Shaping a nanobody against a bacterial DUF2075 domain-containing protein

The surface this nanobody covers on its target, a bacterial DUF2075 domain-containing protein, consists of an exposed strand and neighbouring helices that carry both hydrophobic and positively charged side chains. All structures and effects on binding described here are computed rather than measured.

Target sequence: MEQKNSTNAARVVAGYCWPWTSKKSPQSFDIVIGSDYRRRWNLDVDGSLWIVAPNSINEVGCIHTCQGLEVEYIGVIIGPDLIVRDGEIVTVPEARDRHDKTLRGYKTQVKATPEKAKALAALIIKNTYRTLMTRGMKGCYIYCSDAETTEYFRSRISRH

Starting nanobody: QVQLQESGGGLVQAGGSLRLSCAVSGSIGNILEQDWYRQAPGKQRELVASLDDDGNTDYADSVKGRFTITRDNAKNTVYLQMNSLKPEDTAVYYCHAMVYRRGPDIYFDHYWGQGTQVTVSS

Structure prediction before any mutation:
């Protein structure tokens, strides 16, 4: 009988593109994709504490939750802040929730020095997803909220 | 499956240089990206440099201009040239590969080397 690793179960994380409504309204959902996918954030808890909490398998974490997180497999939801158009990666800092601390100051900086602010935000967004993808020590699953971006990644995987 | 073996670590004085090597074997045709990560004591593993299958590179801000990732396809080996080393570069350096697996989902396997210690003395 193969031993199952219950302490290293799979978890789902995402870029902070959906407001954390359920923090104040516990009956609501935060991440809603299409008609079928509805989940709540957990943005307060260190990853090592999050993974042992009773309901964490049904919650979605963010980059801050990944501190101390170690699982075998990670699912990553790539939100509207990172999409592919015409074969090129396009970052959309405006798609991040306004409470996302990783982009704090962006709105002010983009008015003053737009090229520098957009370049920094693009780096932050790309590094977020690279970090999330590596929290699964054995592998990761990618789910893109943007359909054209999904097709881009599928086309790269299917080549010989 | 893919197997990764690092070499070239060691002790070096600040301002010095090292070249790390990562020998790659196994099913190398499915590799989409090869990277170097590092982990200092008490810190999380962080990306240092990446190299994808199209030859595009990316670097952590802390190493830009000092580190260079390259690949020798004839030898199936990825290198990290580290110049102008600083004490804060002290870490275990890991070779990493991201390998696609065909299936209904978008899924990648991660493979890691055993790590090689780099120590930069002041």
């Amino acid at each position: 009988m193969e031993q199952k690793n219950s302490t290293n179960a799979a978890r789902v994380v995402a870029g902070y593109c959906w407001p954390w409504t359920s923090k104040k309204s516990p009956q609501s959902f935060d991440i809603v994709i299409g008609s079928d996918y509805r989940r709540r954030w957990n943005l307060d808890v260190d990853g090592s504490l999050w993974i042992v909490a009773p309901n964490s398998i049904n919650e979605v974490g963010c980059i801050h939750t990944c501190q101390g997180l170690e699982v075998e497999y990670i699912g990553v939801i790539i939100g509207p802040d990172l999409i592919v158009r015409d074969g090129e990666i396009v970052t959309v800092p405006e798609a991040r929730d306004r409470h996302d601390k990783t982009l704090r100051g962006y709105k002010t900086q983009v008015k003053a020095t737009p090229e520098k602010a957009k370049a920094l935000a693009a780096l932050i967004i790309k590094n977020t997803y690279r970090t999330l993808m590596t929290r699964g020590m054995k592998g990761c699953y990618i789910y893109c909220s943007d359909a054209e971006t999904t097709e881009y990644f599928r086309s790269r995987i299917s080549r010989h | 499956q893919v197997q990764l073996q690092e070499s070239g670590g060691g002790l070096v004085q600040a301002g010095g240089s090292l070249r790390l090597s990562c020998a790659v074997s196994g099913s190398i045709g499915n590799i989409l990206e090869q990277d170097w990560y590092r982990q200092a004591p008490g810190k999380q593993r962080e990306l240092v440099a990446s190299l994808d299958d199209d030859g595009n590179t990316d670097y952590a801000d802390s190493v830009k201009g000092r580190f260079t990732i390259t690949r020798d396809n004839a030898k199936n080996t990825v290198y990290l040239q580290m110049n102008s080393l600083k004490p804060e570069d002290t870490a275990v350096y890991y070779c990493h590969a991201m390998v696609y697996r065909r299936g209904p989902d978008i899924y990648f396997d991660h493979y890691w080397g055993q790590g090689t210690q780099v120590t930069v003395s002041s």

Residues are numbered sequentially along each chain, not by an antibody scheme. In the binder's third recognition loop, CDR3, Ile106 and Phe108 form backbone hydrogen bonds with target Ile142 and Cys140. Acidic residues in CDR1 and CDR2 pair with target arginines. Each trial modifies the best design so far and is compared with it.

The first trial makes the CDR3 swaps Ile106Glu and Phe108Thr, replacing side chains that both lie against target Ile142 and Ile157. The pair is predicted to be severely damaging. No reliable binding geometry emerges, but putting a charge and a small polar group on a hydrophobic patch is a plausible cause.

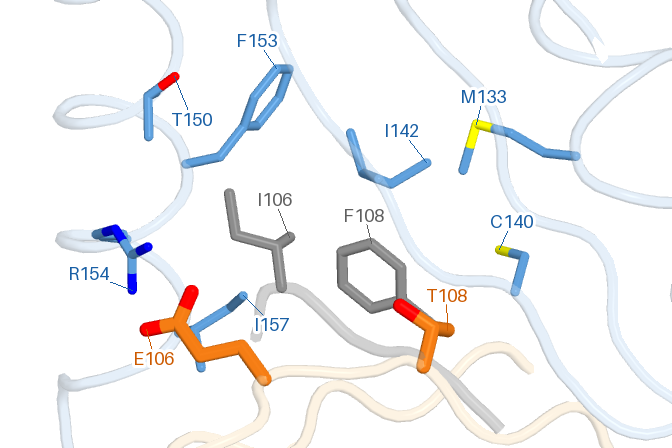
Ile106Glu and Phe108Thr laid onto the earlier pose near target Cys140, Ile142 and Ile157, with old side chains gray, new ones orange and target residues blue. Here and below, any dashes link polar atoms that lie close in one sampled model; a bond that most other predictions lack is treated as absent in the text.

The second trial combines Glu33Asp in CDR1 with Asp54Trp in CDR2. The original acids form salt bridges with target Arg130 and Arg156, respectively. The variant comes out far behind in the prediction and cannot be placed with confidence. A shorter acid may reach Arg130 poorly, or the bulky tryptophan may not fit.

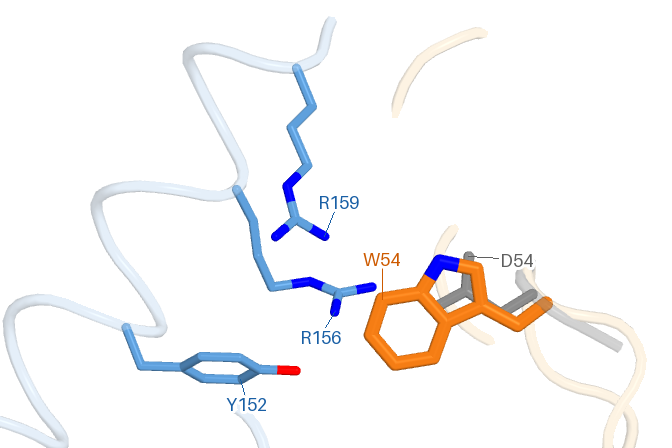
Asp54Trp beside target Tyr152, Arg156 and Arg159.

In the third trial, Ser50Leu replaces a CDR2 serine that only grazes target Arg130. The swap is predicted to be tolerated, without gain, and is not kept. Leucine makes equally little contact, although binder Ile106 now meets target Thr150.

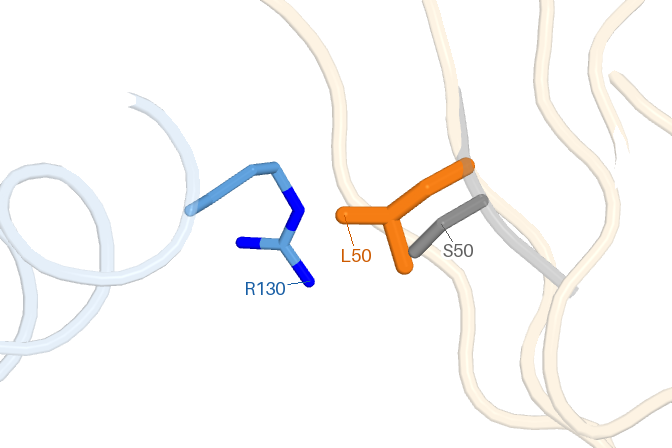
Ser50Leu beside target Arg130.

The fourth trial makes Ile106Leu alone, where the binder rests on target Ile142, Arg154 and Ile157. This is predicted to be damaging, and the pose becomes uncertain. Because the two side chains are isomers, shape probably matters: isoleucine branches next to the backbone, which suits an extended strand.

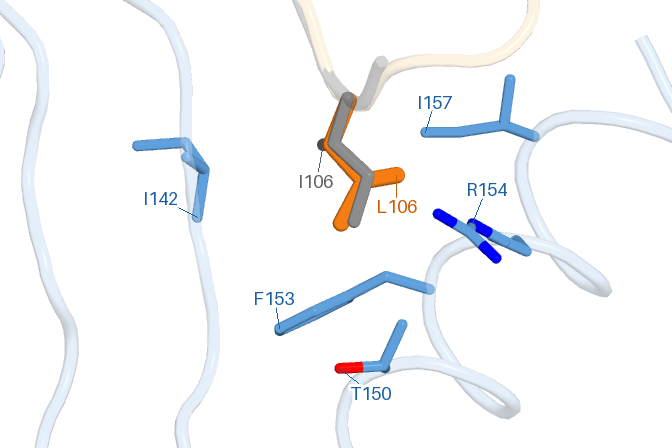
Ile106Leu among target Ile142, Phe153, Arg154 and Ile157.

The fifth trial pairs Asp35Lys in CDR1 with Arg102Gly in CDR3, at positions that brush target Arg130 and His160, respectively. It falls far behind in the prediction, with no dependable pose. Lysine might repel Arg130, while glycine might loosen the loop.

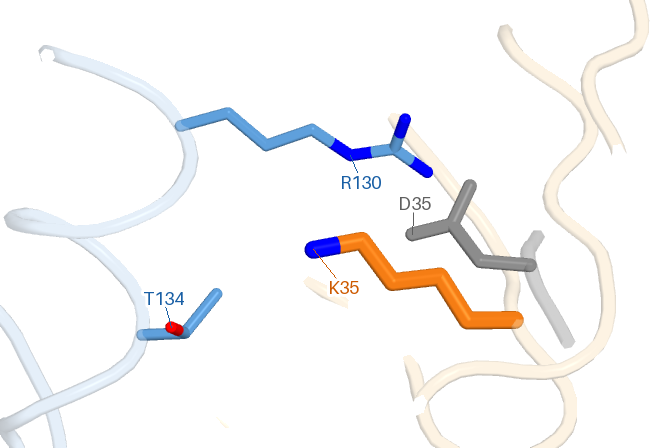
Asp35Lys near target Arg130 and Thr134.

The sixth trial introduces Tyr107Leu and Phe108Lys. Binder Tyr107 covers target Tyr73 and the strand from Gly139 to Tyr141, while Phe108 meets target Cys140, Ile142 and Ile157. The swaps are predicted to be very damaging. The new contacts are uncertain, though burying lysine in a hydrophobic site would probably be costly.

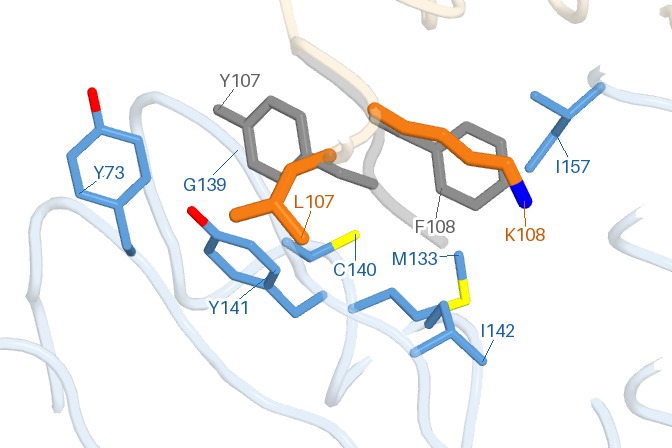
Tyr107Leu and Phe108Lys laid onto the earlier pose near target Tyr73, Cys140, Tyr141 and Ile142.

The seventh trial joins Asn30Arg, at a CDR1 position without steady target contact, to Tyr107Phe, which removes the hydroxyl from the ring lying on target Tyr73 and Tyr141. The pair is predicted to be strongly advantageous and is carried forward. Phe107 keeps the tyrosine's contacts, and Arg30 lies against target Arg156 despite the like charges there and on Arg159. Binder Tyr100 gains target Phe153 and Arg156, and Ile106 gains Thr150, while binder Phe108 and His110 give up some contact. Broader packing may explain the gain, but neither swap can be credited alone.

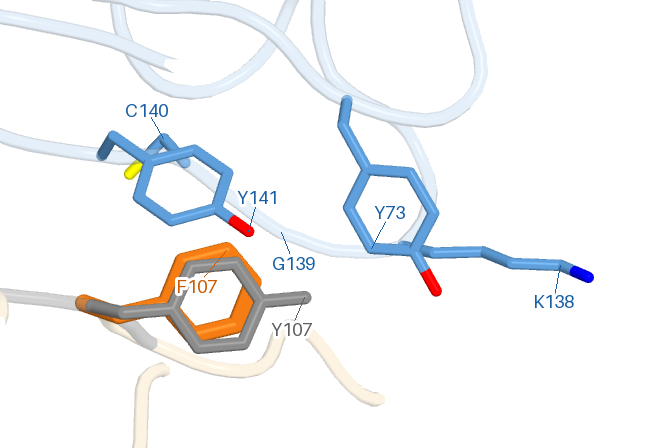
Tyr107Phe against target Tyr73, Gly139, Cys140 and Tyr141.

The eighth trial, Ser50Val, revisits the binder serine at the fringe of target Arg130. It comes out level in the prediction, so serine stays. Valine does press against Arg130, but binder Leu47 loses that contact, suggesting an even trade.

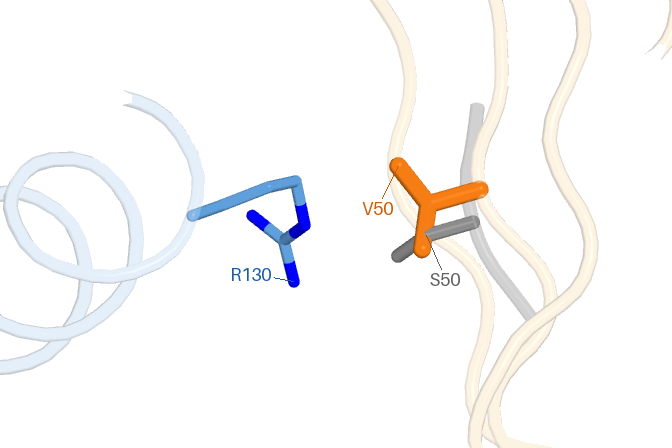
Ser50Val next to target Arg130.

The ninth trial makes Phe107Lys and Phe108Val. The first ring covers target Tyr73 and the strand, and the second sits among target Met133, Cys140, Ile142 and Phe153. The result is predicted to be highly damaging. Lys107 retains only Tyr141, and Val108 keeps its backbone bond but loses Ile142 and Phe153. Reduced hydrophobic packing and the added charge may both contribute.

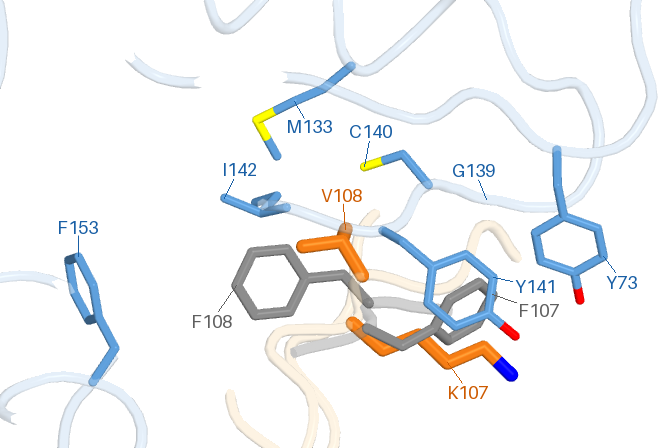
Phe107Lys and Phe108Val with target Tyr73, Met133, Tyr141, Ile142 and Phe153.

The tenth trial combines Asp58Phe, at a CDR2 position in faint contact with target Leu123 and Arg130, with Phe107Tyr over the target strand. It comes out behind in the prediction. Phe58 meets target Leu123 and Asn127, and Tyr107 keeps the same neighbours, so the contacts do not explain the loss. Either the missing acid or the restored hydroxyl could be responsible.

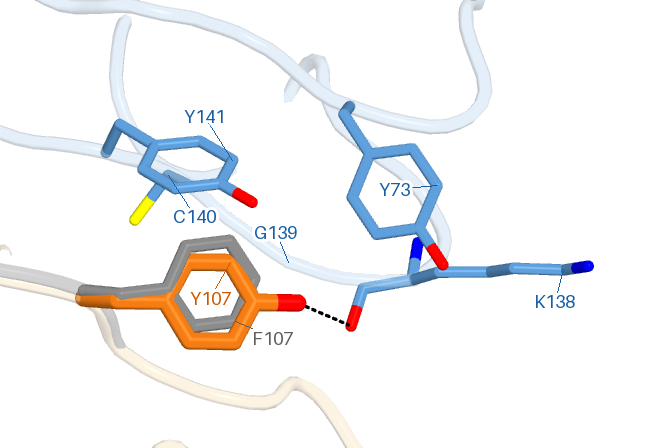
Phe107Tyr against target Tyr73, Gly139, Cys140 and Tyr141.

In the eleventh trial, His110Asn replaces a CDR3 histidine that lies along target Thr134 and Lys138 to Cys140, hydrogen bonding to the backbones of Gly136 and Lys138. The swap is predicted to be advantageous and joins the best design so far. Asparagine preserves those bonds and also bonds to the backbone of target Met133, while binder Asp58 gains a salt bridge to target Lys126. The compact amide seems better matched to the backbone groups around this loop.

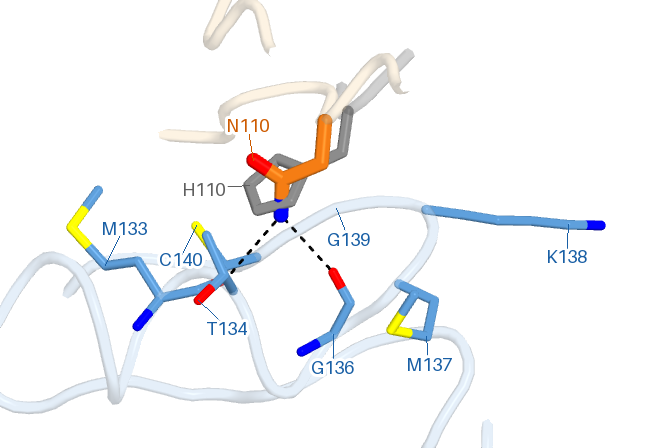
His110Asn beside target Met133, Gly136 and Lys138.

The twelfth trial couples Phe108Met, in the hollow between target Met133, Cys140, Ile142 and Phe153, with Asp109Glu, at a position that skims target Lys138 and Gly139. It lands far behind in the prediction. Met108 loses Met133 and Phe153, Glu109 remains peripheral, and binder Asp58 loses its bridge to target Lys126. Methionine's flexibility may be a liability, although the glutamate could share the blame.

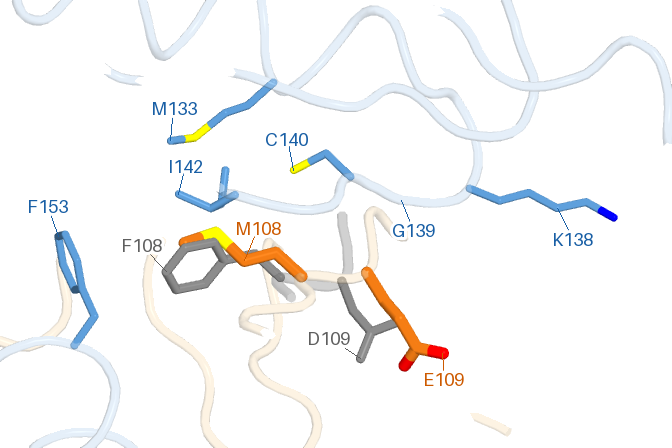
Phe108Met and Asp109Glu near target Met133, Lys138, Ile142 and Phe153.

The thirteenth trial makes Leu32Phe in CDR1 and Asp54Asn in CDR2. Leu32 scarcely reaches target Met133 and Phe153, and Asp54 by now has no steady partner. The pair comes out ahead in the prediction, and both swaps are kept. Phe32 settles against target Ile89 and Phe153. Asn54 hydrogen bonds to target Glu88 and the Gly87 backbone, and binder Asn56 also bonds to Glu88. The larger ring may fill a gap, and a neutral amide should suit Glu88 better than an acid does.

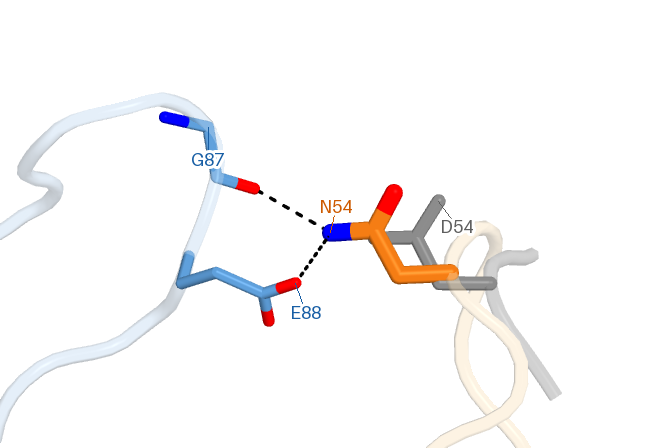
Asp54Asn beside target Gly87 and Glu88.

The fourteenth trial applies Phe107Val and Phe108Ile to the binder rings on the target strand and in the adjoining hollow. The pair is predicted to be tolerated but is not adopted. Val107 touches only target Tyr141, while Ile108 holds target Met133 and Ile142 and keeps its backbone bond. New hydrogen bonds, from binder Arg101 to target Tyr73 and binder Arg30 to the target Ser155 backbone, may offset the lost packing.

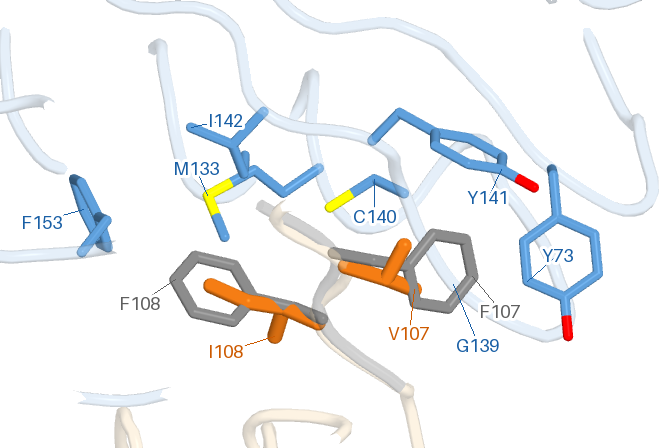
Phe107Val and Phe108Ile with target Tyr73, Met133, Tyr141 and Ile142.

The fifteenth trial brings together Asn54Tyr, where the binder bonds to target Gly87 and Glu88, and Phe108Ser in the hydrophobic hollow. It is predicted to be severely damaging. Tyr54 moves to target Tyr152 and Arg156, the bonds to Glu88 disappear, and Ser108 keeps only its backbone bond. Both the emptied hollow and the broken polar network probably matter.

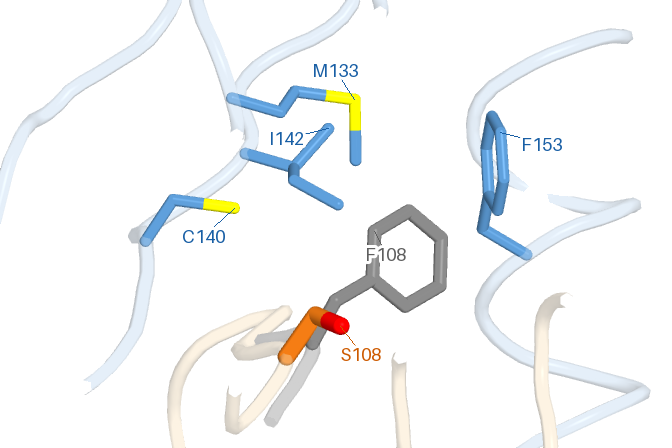
Phe108Ser among target Met133, Cys140, Ile142 and Phe153.

The sixteenth trial makes Phe108Leu alone, replacing the ring that contacts target Met133, Cys140, Ile142 and Phe153. It comes out about even in the prediction, and phenylalanine stays. Leucine retains Cys140, Ile142 and the backbone bond, suggesting that a large branched hydrophobe suffices. Methionine makes those same contacts, so they alone cannot explain the twelfth trial.

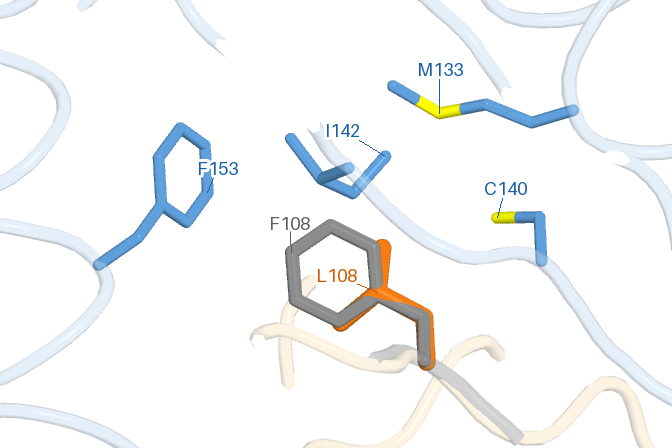
Phe108Leu among target Met133, Cys140, Ile142 and Phe153.

The seventeenth trial combines Phe32Tyr and Asp58Trp. Binder Phe32 touches target Ile89 and Phe153, while Asp58 rests on target Leu123 and forms salt bridges with Lys126 and Arg130. The variant comes out behind in the prediction. Tyr32 exchanges Ile89 for target Met133, Trp58 meets only target Asn127, and binder Asn54 loses its hydrogen bonds. The lost polar interactions are a likely cause, though the swaps' effects cannot be separated.

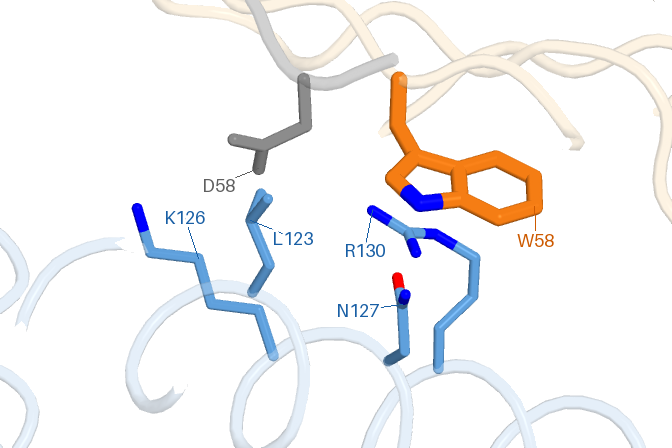
Asp58Trp near target Leu123, Lys126, Asn127 and Arg130.

The best design overall comes from the thirteenth trial and is far ahead of the start in the prediction, with a confidently modelled interface. It carries Asn30Arg, Leu32Phe, Asp54Asn, Tyr107Phe and His110Asn.

Final nanobody: QVQLQESGGGLVQAGGSLRLSCAVSGSIGRIFEQDWYRQAPGKQRELVASLDDNGNTDYADSVKGRFTITRDNAKNTVYLQMNSLKPEDTAVYYCHAMVYRRGPDIFFDNYWGQGTQVTVSS

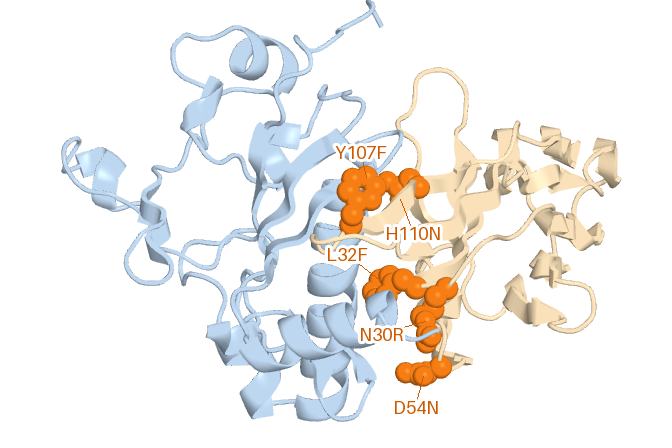
The whole final complex, with the target pale blue, the binder pale orange and side chains that differ from the start as orange spheres.

Against this target, the predictions favor a CDR3 that pairs its backbone with the exposed strand and covers it with hydrophobic side chains. Binder position 106 prefers isoleucine even to leucine. Position 108 accepts phenylalanine or leucine, and phenylalanine suits 107, although Val107 with Ile108 is also tolerated. Asparagine at 110, bonding to the target backbone, is the only gain traced to a single swap.

Around this core, the predictions favor keeping binder Glu33, Asp53 and Asp58 opposite the target's basic residues. Binder Arg30, Phe32 and Asn54 extend the interface, though each is supported only as part of a pair. The changes to avoid, also judged from paired swaps, are charged or small polar residues at 106 to 108 and bulky aromatics at 54 or 58.